# Editing a minibinder against a cyanobacterial CdiI protein

The target is a CdiI immunity protein domain-containing protein from Cyanophyceae.

Target sequence: MENNIKIEEAIKQEFGCYYLAEELEEGWEDYLPQMAEHSAFRLRDRLEKHNSITDLIQLLQNARNNPDHPIVQLICEQTLIDWVDEPEDWQILQTLLDMIVVNLKQEAD

Starting binder: QPLDFSELSGSREEVVNEIQEYAEENNFTATITFIGRILFVKLESKEDGRVMYIAIRLDDDGNVAIVQYSSPRKAQ

Modelled complex:
């Protein structure tokens, strides 16, 4: 579906902001709720006019269940972090994606 | 009047000052959090409650490298 191209571009741009995970201070996991709130808001702002929010939610839910998902690979490329290499890192990404989805669902209502 | 956030430049301190001045002049409440080299900014209008979320990534020299921002929108 051609909607996935716009969704992938939005994800690429948003996760480019997170290139600095290696630079984050110890305990950056405590900032995941704030990161997710900000990212969900900007993703909605970019994609809402294309009626793509439901597709975005589904894509993120699929990606969080599959470390081989193309979106996971895209996120690794944009952040320069190999999220799937260590279980602890993978769990952090899963948590971030879940929080983004929660925020997207709350704003939809 | 409004600052063009895509044109933000300079050091961390300069950018924080610019955002705080913008917020004061335009009647926003500004919340700024630093996570490593990323500044997370929330602007909330005191007049109509619209919100903007801005992320600013600094480069190795401590200067603005990337700015991402939303349009002003009503929070739900």
């Amino acid at each position: 579906m051609e909607n996935n191209i716009k969704i992938e571009e939005a994800i690429k741009q948003e996760f480019g902001c997170y290139y600095l995970a290696e630079e984050l201070e110890e305990g950056w996991e405590d900032y995941l709720p704030q990161m997710a709130e900000h990212s969900a808001f900007r993703l909605r702002d970019r994609l809402e006019k294309h009626n793509s929010i439901t597709d975005l939610i589904q894509l993120l839910q699929n990606a969080r269940n599959n470390p081989d998902h193309p979106i996971v690979q895209l996120i690794c490329e944009q952040t320069l972090i190999d999220w799937v290499d260590e279980p602890e890192d993978w769990q952090i990404l899963q948590t971030l994606l879940d929080m983004i989805v929660v925020n997207l669902k709350q704003e939809a209502d | 009047q409004p600052l063009d956030f895509s044109e933000l430049s300079g050091s961390r301190e300069e950018v924080v000052n610019e955002i705080q001045e913008y917020a004061e002049e335009n009647n926003f409440t500004a919340t700024i959090t630093f996570i490593g080299r990323i500044l997370f900014v929330k602007l909330e209008s005191k007049e109509d409650g619209r919100v903007m979320y801005i992320a600013i990534r600094l480069d190795d020299d401590g200067n603005v490298a990337i700015v991402q921002y939303s349009s002003p929108r009503k929070a739900q």

All structures and binding outcomes here are computed predictions, not measurements.

## The binder's sheet and flanking loops

Problem: If the reference (the best design so far, initially the starting binder) acquires p.Ile35Ser/p.Arg37Lys/p.Ile38Glu, which way does predicted binding move?

Solution: Sharply downward, with no reliable placement on the target. In the reference, binder Ile35 rests on target Leu24 and Tyr31, Ile38 rests on target Tyr18, and Arg37 forms a salt bridge with target Glu23. Lost nonpolar contact and a new carboxylate near an acidic surface are both plausible causes.

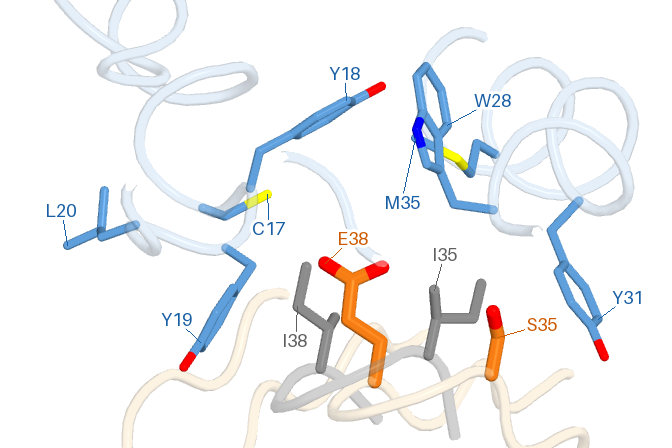
Binder edits p.Ile35Ser/p.Ile38Glu near target Tyr18, Leu20 and Tyr31, with old side chains gray, new ones orange and target residues blue. Throughout, dashed lines are the polar contacts of just the one model drawn; some don't hold up in repeat predictions, and the text doesn't count them.

Problem: Does p.Val51Ala/p.Tyr53Phe/p.Arg73Phe damage the interface?

Solution: Yes, binding likely suffers, and the docking becomes uncertain. Binder Val51 only grazes target Phe41, while Tyr53 covers target Glu37, His38 and Phe41 and hydrogen-bonds to Glu37. Phenylalanine cannot replace the salt bridges from binder Arg73 to target Asp45 and Glu48, making that edit a suspect, though none is isolated.

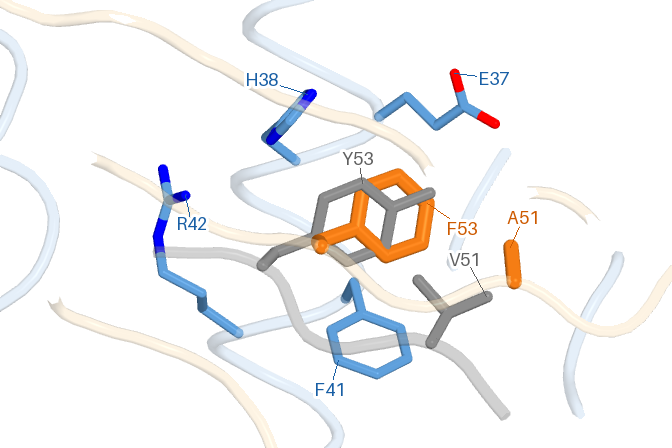
Binder edits p.Val51Ala/p.Tyr53Phe beside target Glu37, His38 and Phe41.

Problem: Would p.Thr33Glu be preferred over the reference for engaging the target?

Solution: No; neither is predicted to bind better, so Thr33 stays. On the binder's first strand, glutamate keeps threonine's hydrogen bond to target Gln34 but loses its packing against Gln34 and Tyr31. New contacts elsewhere, including a hydrogen bond from binder Arg57 to the target Tyr19 backbone, may compensate.

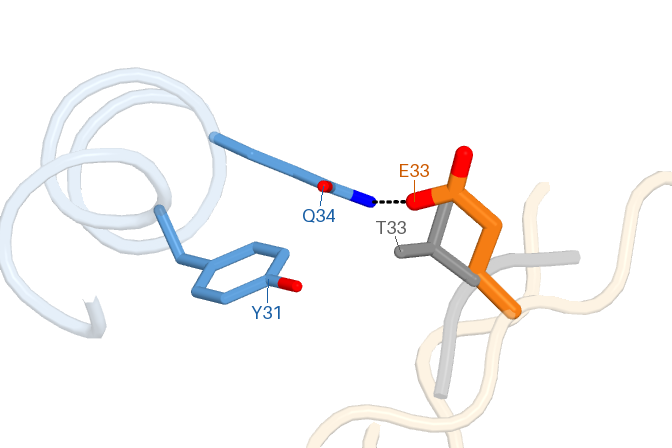
Binder edit p.Thr33Glu beside target Tyr31 and Gln34.

Problem: What is the verdict on p.Val51Met/p.Tyr69Asp: tighter, looser or the same binding?

Solution: About the same in the model, so the reference stands. The longer binder Met51 settles against target Phe41, while position 69 remains marginal, near target Arg42. Binder Arg73 gains a salt bridge to target Glu107 as binder Arg37 loses its own to Glu23. Gains and losses may cancel.

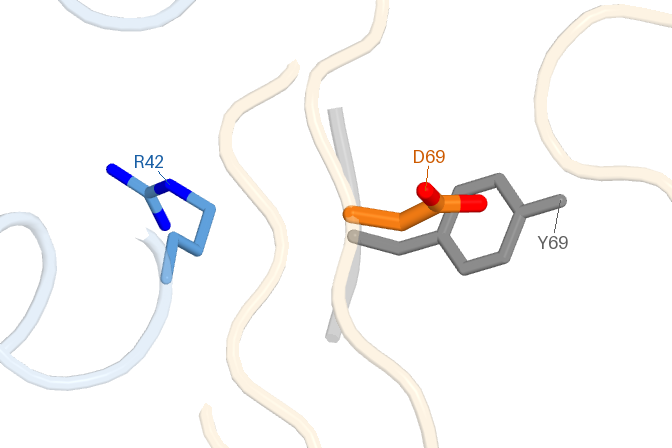
Binder edit p.Tyr69Asp near target Arg42.

## The binder's Ser71 loop and neighbouring strands

Problem: How does binding shift, if at all, with p.Gly36Met/p.Ile66Val/p.Ser71Lys?

Solution: It is predicted to fall steeply, leaving no trustworthy arrangement. In the reference, binder Gly36 and Ile66 only brush the target, whereas Ser71 hydrogen-bonds to target Asp45 through both backbone and side chain. Lysine may be too long to keep that geometry despite its complementary charge, but the other edits could contribute.

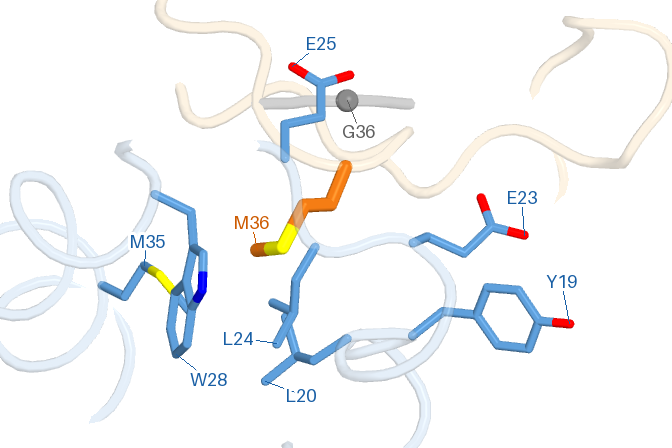
Binder edit p.Gly36Met near target Leu20, Glu23 and Leu24.

Problem: Could p.Ser71Tyr boost affinity for the target?

Solution: No, it likely reduces binding, and the complex is no longer convincingly modelled. This lone edit shows that the binder's loop is sensitive here. Tyrosine keeps a hydroxyl but carries it far from the backbone on a bulky ring, probably spoiling serine's close pairing with target Asp45.

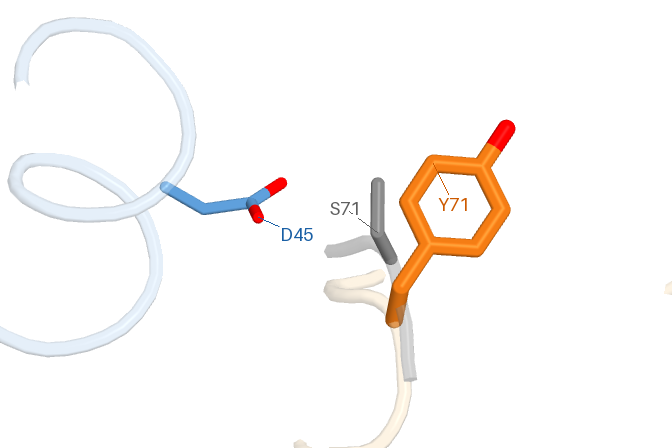
Binder edit p.Ser71Tyr beside target Asp45.

Problem: Suppose the reference takes on p.Ile54Asp; which way does binding go?

Solution: Downward, most likely, with no dependable docking. Binder Ile54 scarcely reaches target His38 and Arg42, so contacts do not explain this. Side chains alternate along a strand, and both neighbours face the target, so position 54 probably points into the binder's core, where a charge would be destabilizing.

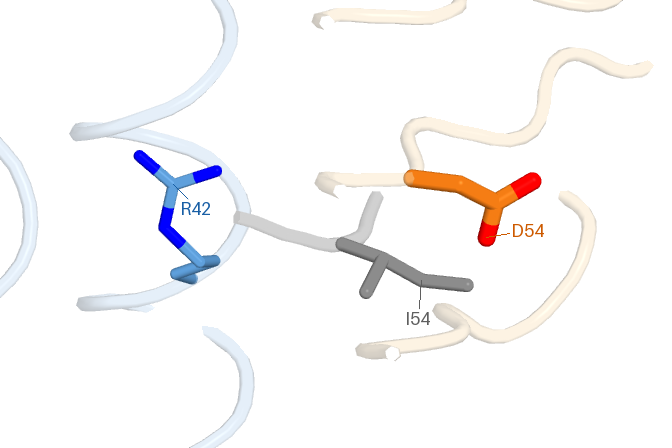
Binder edit p.Ile54Asp near target Arg42.

Problem: Does p.Tyr53Ser/p.Ser71Asn harm the interface?

Solution: Yes, predicted binding weakens, and the binder's placement is unresolved. Serine is probably too small to cover target Glu37, His38 and Phe41 as binder Tyr53 does. Asparagine at 71 is polar, but may not reproduce serine's fit to target Asp45. Either edit could be responsible.

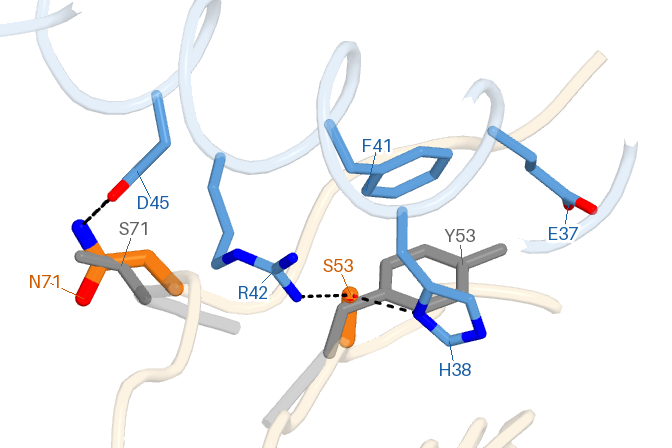
Binder edits p.Tyr53Ser/p.Ser71Asn facing target Glu37, His38, Phe41 and Asp45.

## The binder's first two strands and position 68

Problem: Would p.Ile35Asn/p.Phe40Tyr engage the target better than the reference?

Solution: No, the reference is predicted to bind far better, and the variant finds no convincing position. Binder Ile35 lies against target Leu24 and Tyr31, and Phe40 against target Tyr18, Met35 and His38. Both edits put polar groups into largely nonpolar contacts, where shedding water may cost more than it returns.

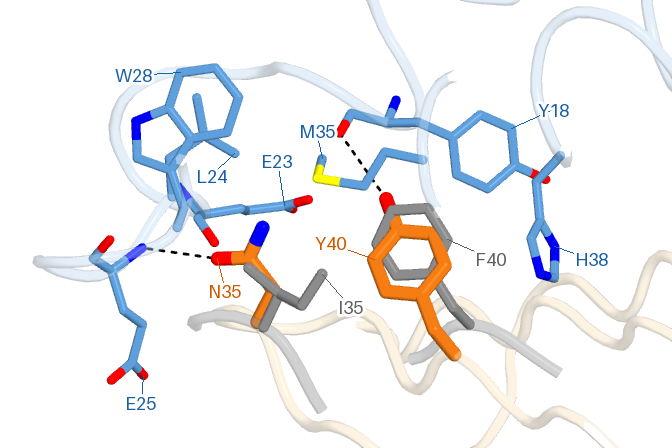
Binder edits p.Ile35Asn/p.Phe40Tyr near target Tyr18, Leu24, Met35 and His38.

Problem: Is binding tighter, looser or unchanged with p.Thr33Gly/p.Ser71Val/p.Gln76Ser?

Solution: Much looser by prediction, with the bound arrangement in doubt. Glycine removes the binder side chain touching target Tyr31 and Gln34 and may loosen the strand. Valine at 71 has no hydroxyl for target Asp45. Terminal binder Gln76 hardly meets the target, making it the least obvious suspect.

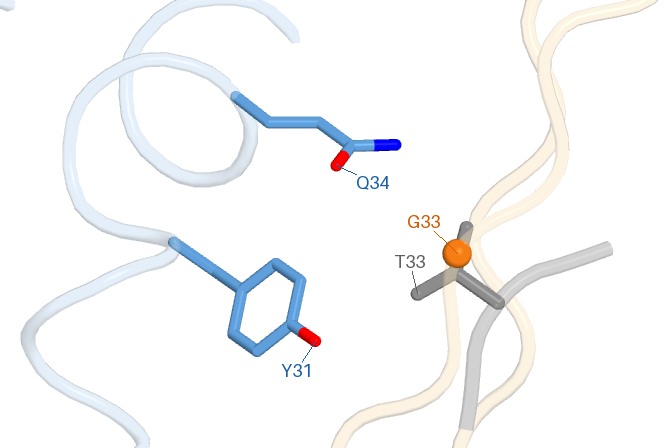
Binder edit p.Thr33Gly beside target Tyr31 and Gln34.

Problem: What shift in binding, if any, follows p.Thr33Leu/p.Gln68Leu?

Solution: A large predicted drop, without a credible complex. In the reference, binder Thr33 hydrogen-bonds to target Gln34, and Gln68, on the fourth strand, to the side chain and backbone of target Gln13. Leucine side chains can make none of these bonds and may leave the partners unsatisfied.

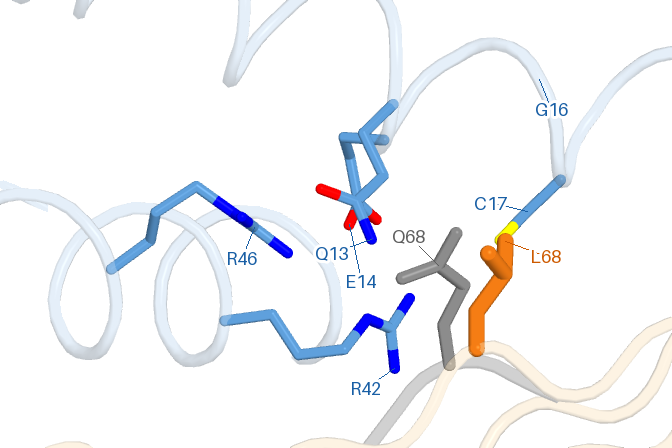
Binder edit p.Gln68Leu, laid onto the earlier design's pose, near target Gln13, Gly16 and Cys17.

Problem: Could p.Gln68Tyr/p.Arg73Ile raise affinity?

Solution: No, it likely lowers it greatly, and no clear binding mode emerges. A rigid ring may fit poorly where binder Gln68 meets target Gln13 and Cys17. Isoleucine at 73 forfeits the salt bridges to target Asp45 and Glu48. Their separate costs are unknown.

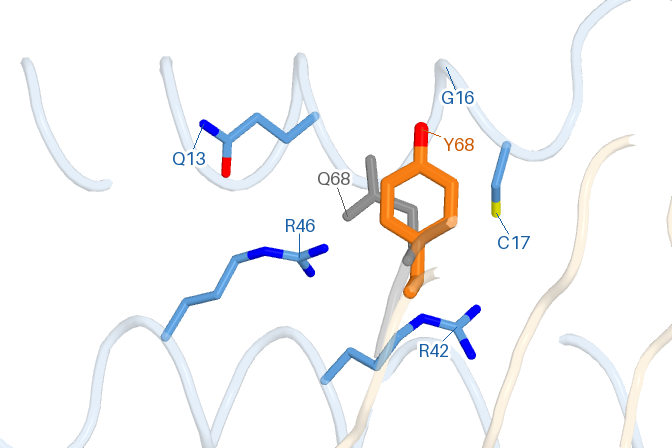
Binder edit p.Gln68Tyr near target Gln13, Cys17 and Arg42.

## The target's Gly16–Tyr19 loop and adjacent helices

Problem: If the reference acquires p.Ile38Thr/p.Tyr69His, where does binding head?

Solution: Upward, most likely, and this design becomes the reference. Where binder Ile38 leans on target Tyr18, threonine hydrogen-bonds to the backbone of target Cys17 and Tyr19. It keeps the branched shape that suits a strand while adding a hydroxyl. Binder Ile35 also gains packing on target Leu20 and Met35, although Gln68 loses its bond to the target Gln13 backbone. Binder His69 stays peripheral, so Thr38 is the likelier contributor, though not tested alone.

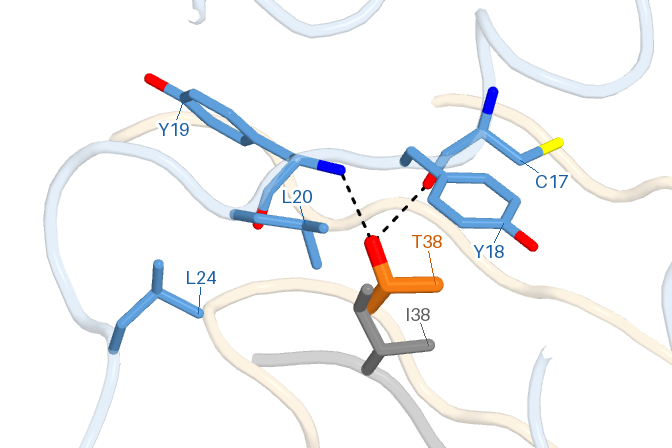
Binder edit p.Ile38Thr against target Cys17, Tyr18 and Tyr19.

Problem: Does p.Gly36Lys/p.Ala55Ser/p.Gln68Lys damage the interface?

Solution: No, it likely benefits binding, and all three edits carry forward. Binder Lys36 reaches where glycine cannot, packing on target Glu23 and Tyr31 and hydrogen-bonding to the Glu26 backbone. Binder Ser55 trades alanine's contact with target Cys17 for hydrogen bonds to His38 and Arg42. Binder Gln68, which in this reference touches target Cys17 and bonds to Arg46, gives way to a lysine that bonds to the Gln13 and Gly16 backbone.

The binder also shifts: its Thr38 and Phe40 now meet target Tyr31, while Thr33 loses its contacts. Flexible, positive side chains plausibly suit this acidic target and its backbone carbonyls, but no single edit can take the credit.

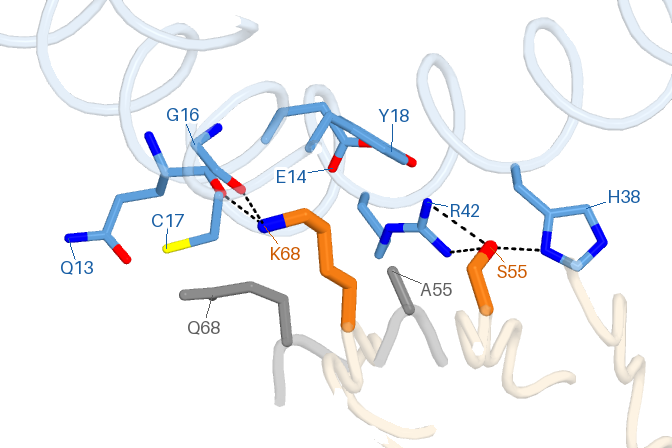
Binder edits p.Ala55Ser/p.Gln68Lys among target Gln13, Gly16, His38 and Arg42.

Problem: Would p.Tyr53Met be preferred over the reference?

Solution: Yes, it is predicted to bind better and becomes the reference. Binder Met53 still packs on target Glu37, His38 and Phe41, without tyrosine's hydrogen bond to Glu37. That bond is therefore dispensable in this setting. The contacts do not explain the gain, though a flexible side chain may fit the helix more closely.

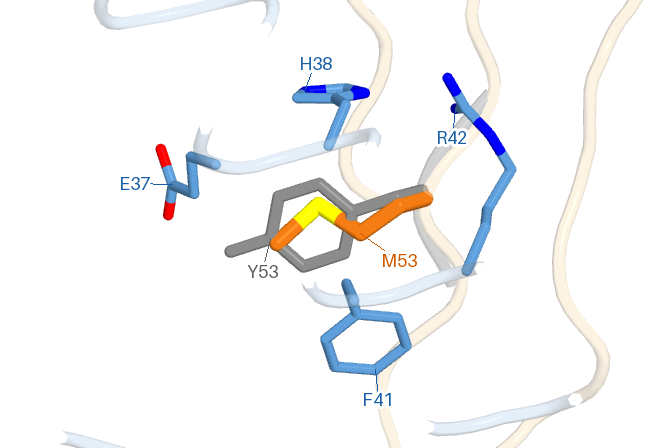
Binder edit p.Tyr53Met against target Glu37, His38 and Phe41.

Problem: Tighter, looser or the same: how does p.Ile54Val/p.Ile66Ala bind?

Solution: About the same in the model, so neither edit is kept. Binder Ala66 gives up most of isoleucine's contact with target Cys17 at little apparent cost. Binder Val54 remains barely in reach of the target and, unlike aspartate, preserves the nonpolar character that the fold probably needs.

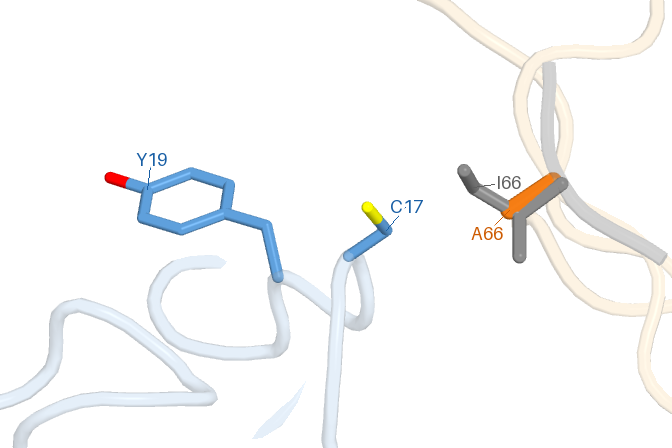
Binder edit p.Ile66Ala near target Cys17 and Tyr19.

## The whole interface

The best design carries p.Gly36Lys/p.Ile38Thr/p.Tyr53Met/p.Ala55Ser/p.Gln68Lys/p.Tyr69His. It has a confidently modelled interface and is predicted to bind far better than the starting binder.

Final binder: QPLDFSELSGSREEVVNEIQEYAEENNFTATITFIKRTLFVKLESKEDGRVMMISIRLDDDGNVAIVKHSSPRKAQ

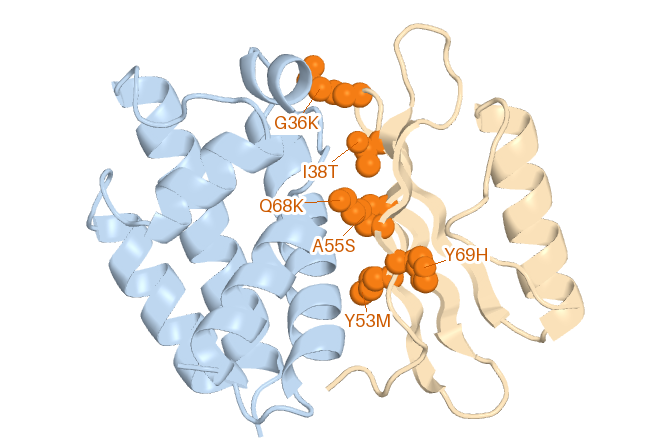
The final complex, with the target pale blue, the binder pale orange and side chains differing from the start as orange spheres.

At the centre, the predictions favor nonpolar binder side chains: Ile35 and Phe40 against target Tyr31 and Gln34, and Met53 across target Glu37, His38 and Phe41. They favor small hydroxyl-bearing residues for close hydrogen bonds: binder Thr38 to target Tyr31, Ser55 to His38 and Arg42, and Ser71 to Asp45.

Around these, they favor long, positive side chains. Binder Lys36 and Lys68 reach the target's backbone, while Arg37 pairs with target Glu22, Arg57 with Glu23, and Arg73 with Asp45 and Glu48. Binder positions 51, 66 and 69 appear more forgiving.

The clearest things to avoid are a bulky ring at binder position 71 and an acidic residue at 54, each unfavorable alone. Combined edits also caution against polar residues at 35, leucine or tyrosine at 68, and losing the charge at 73.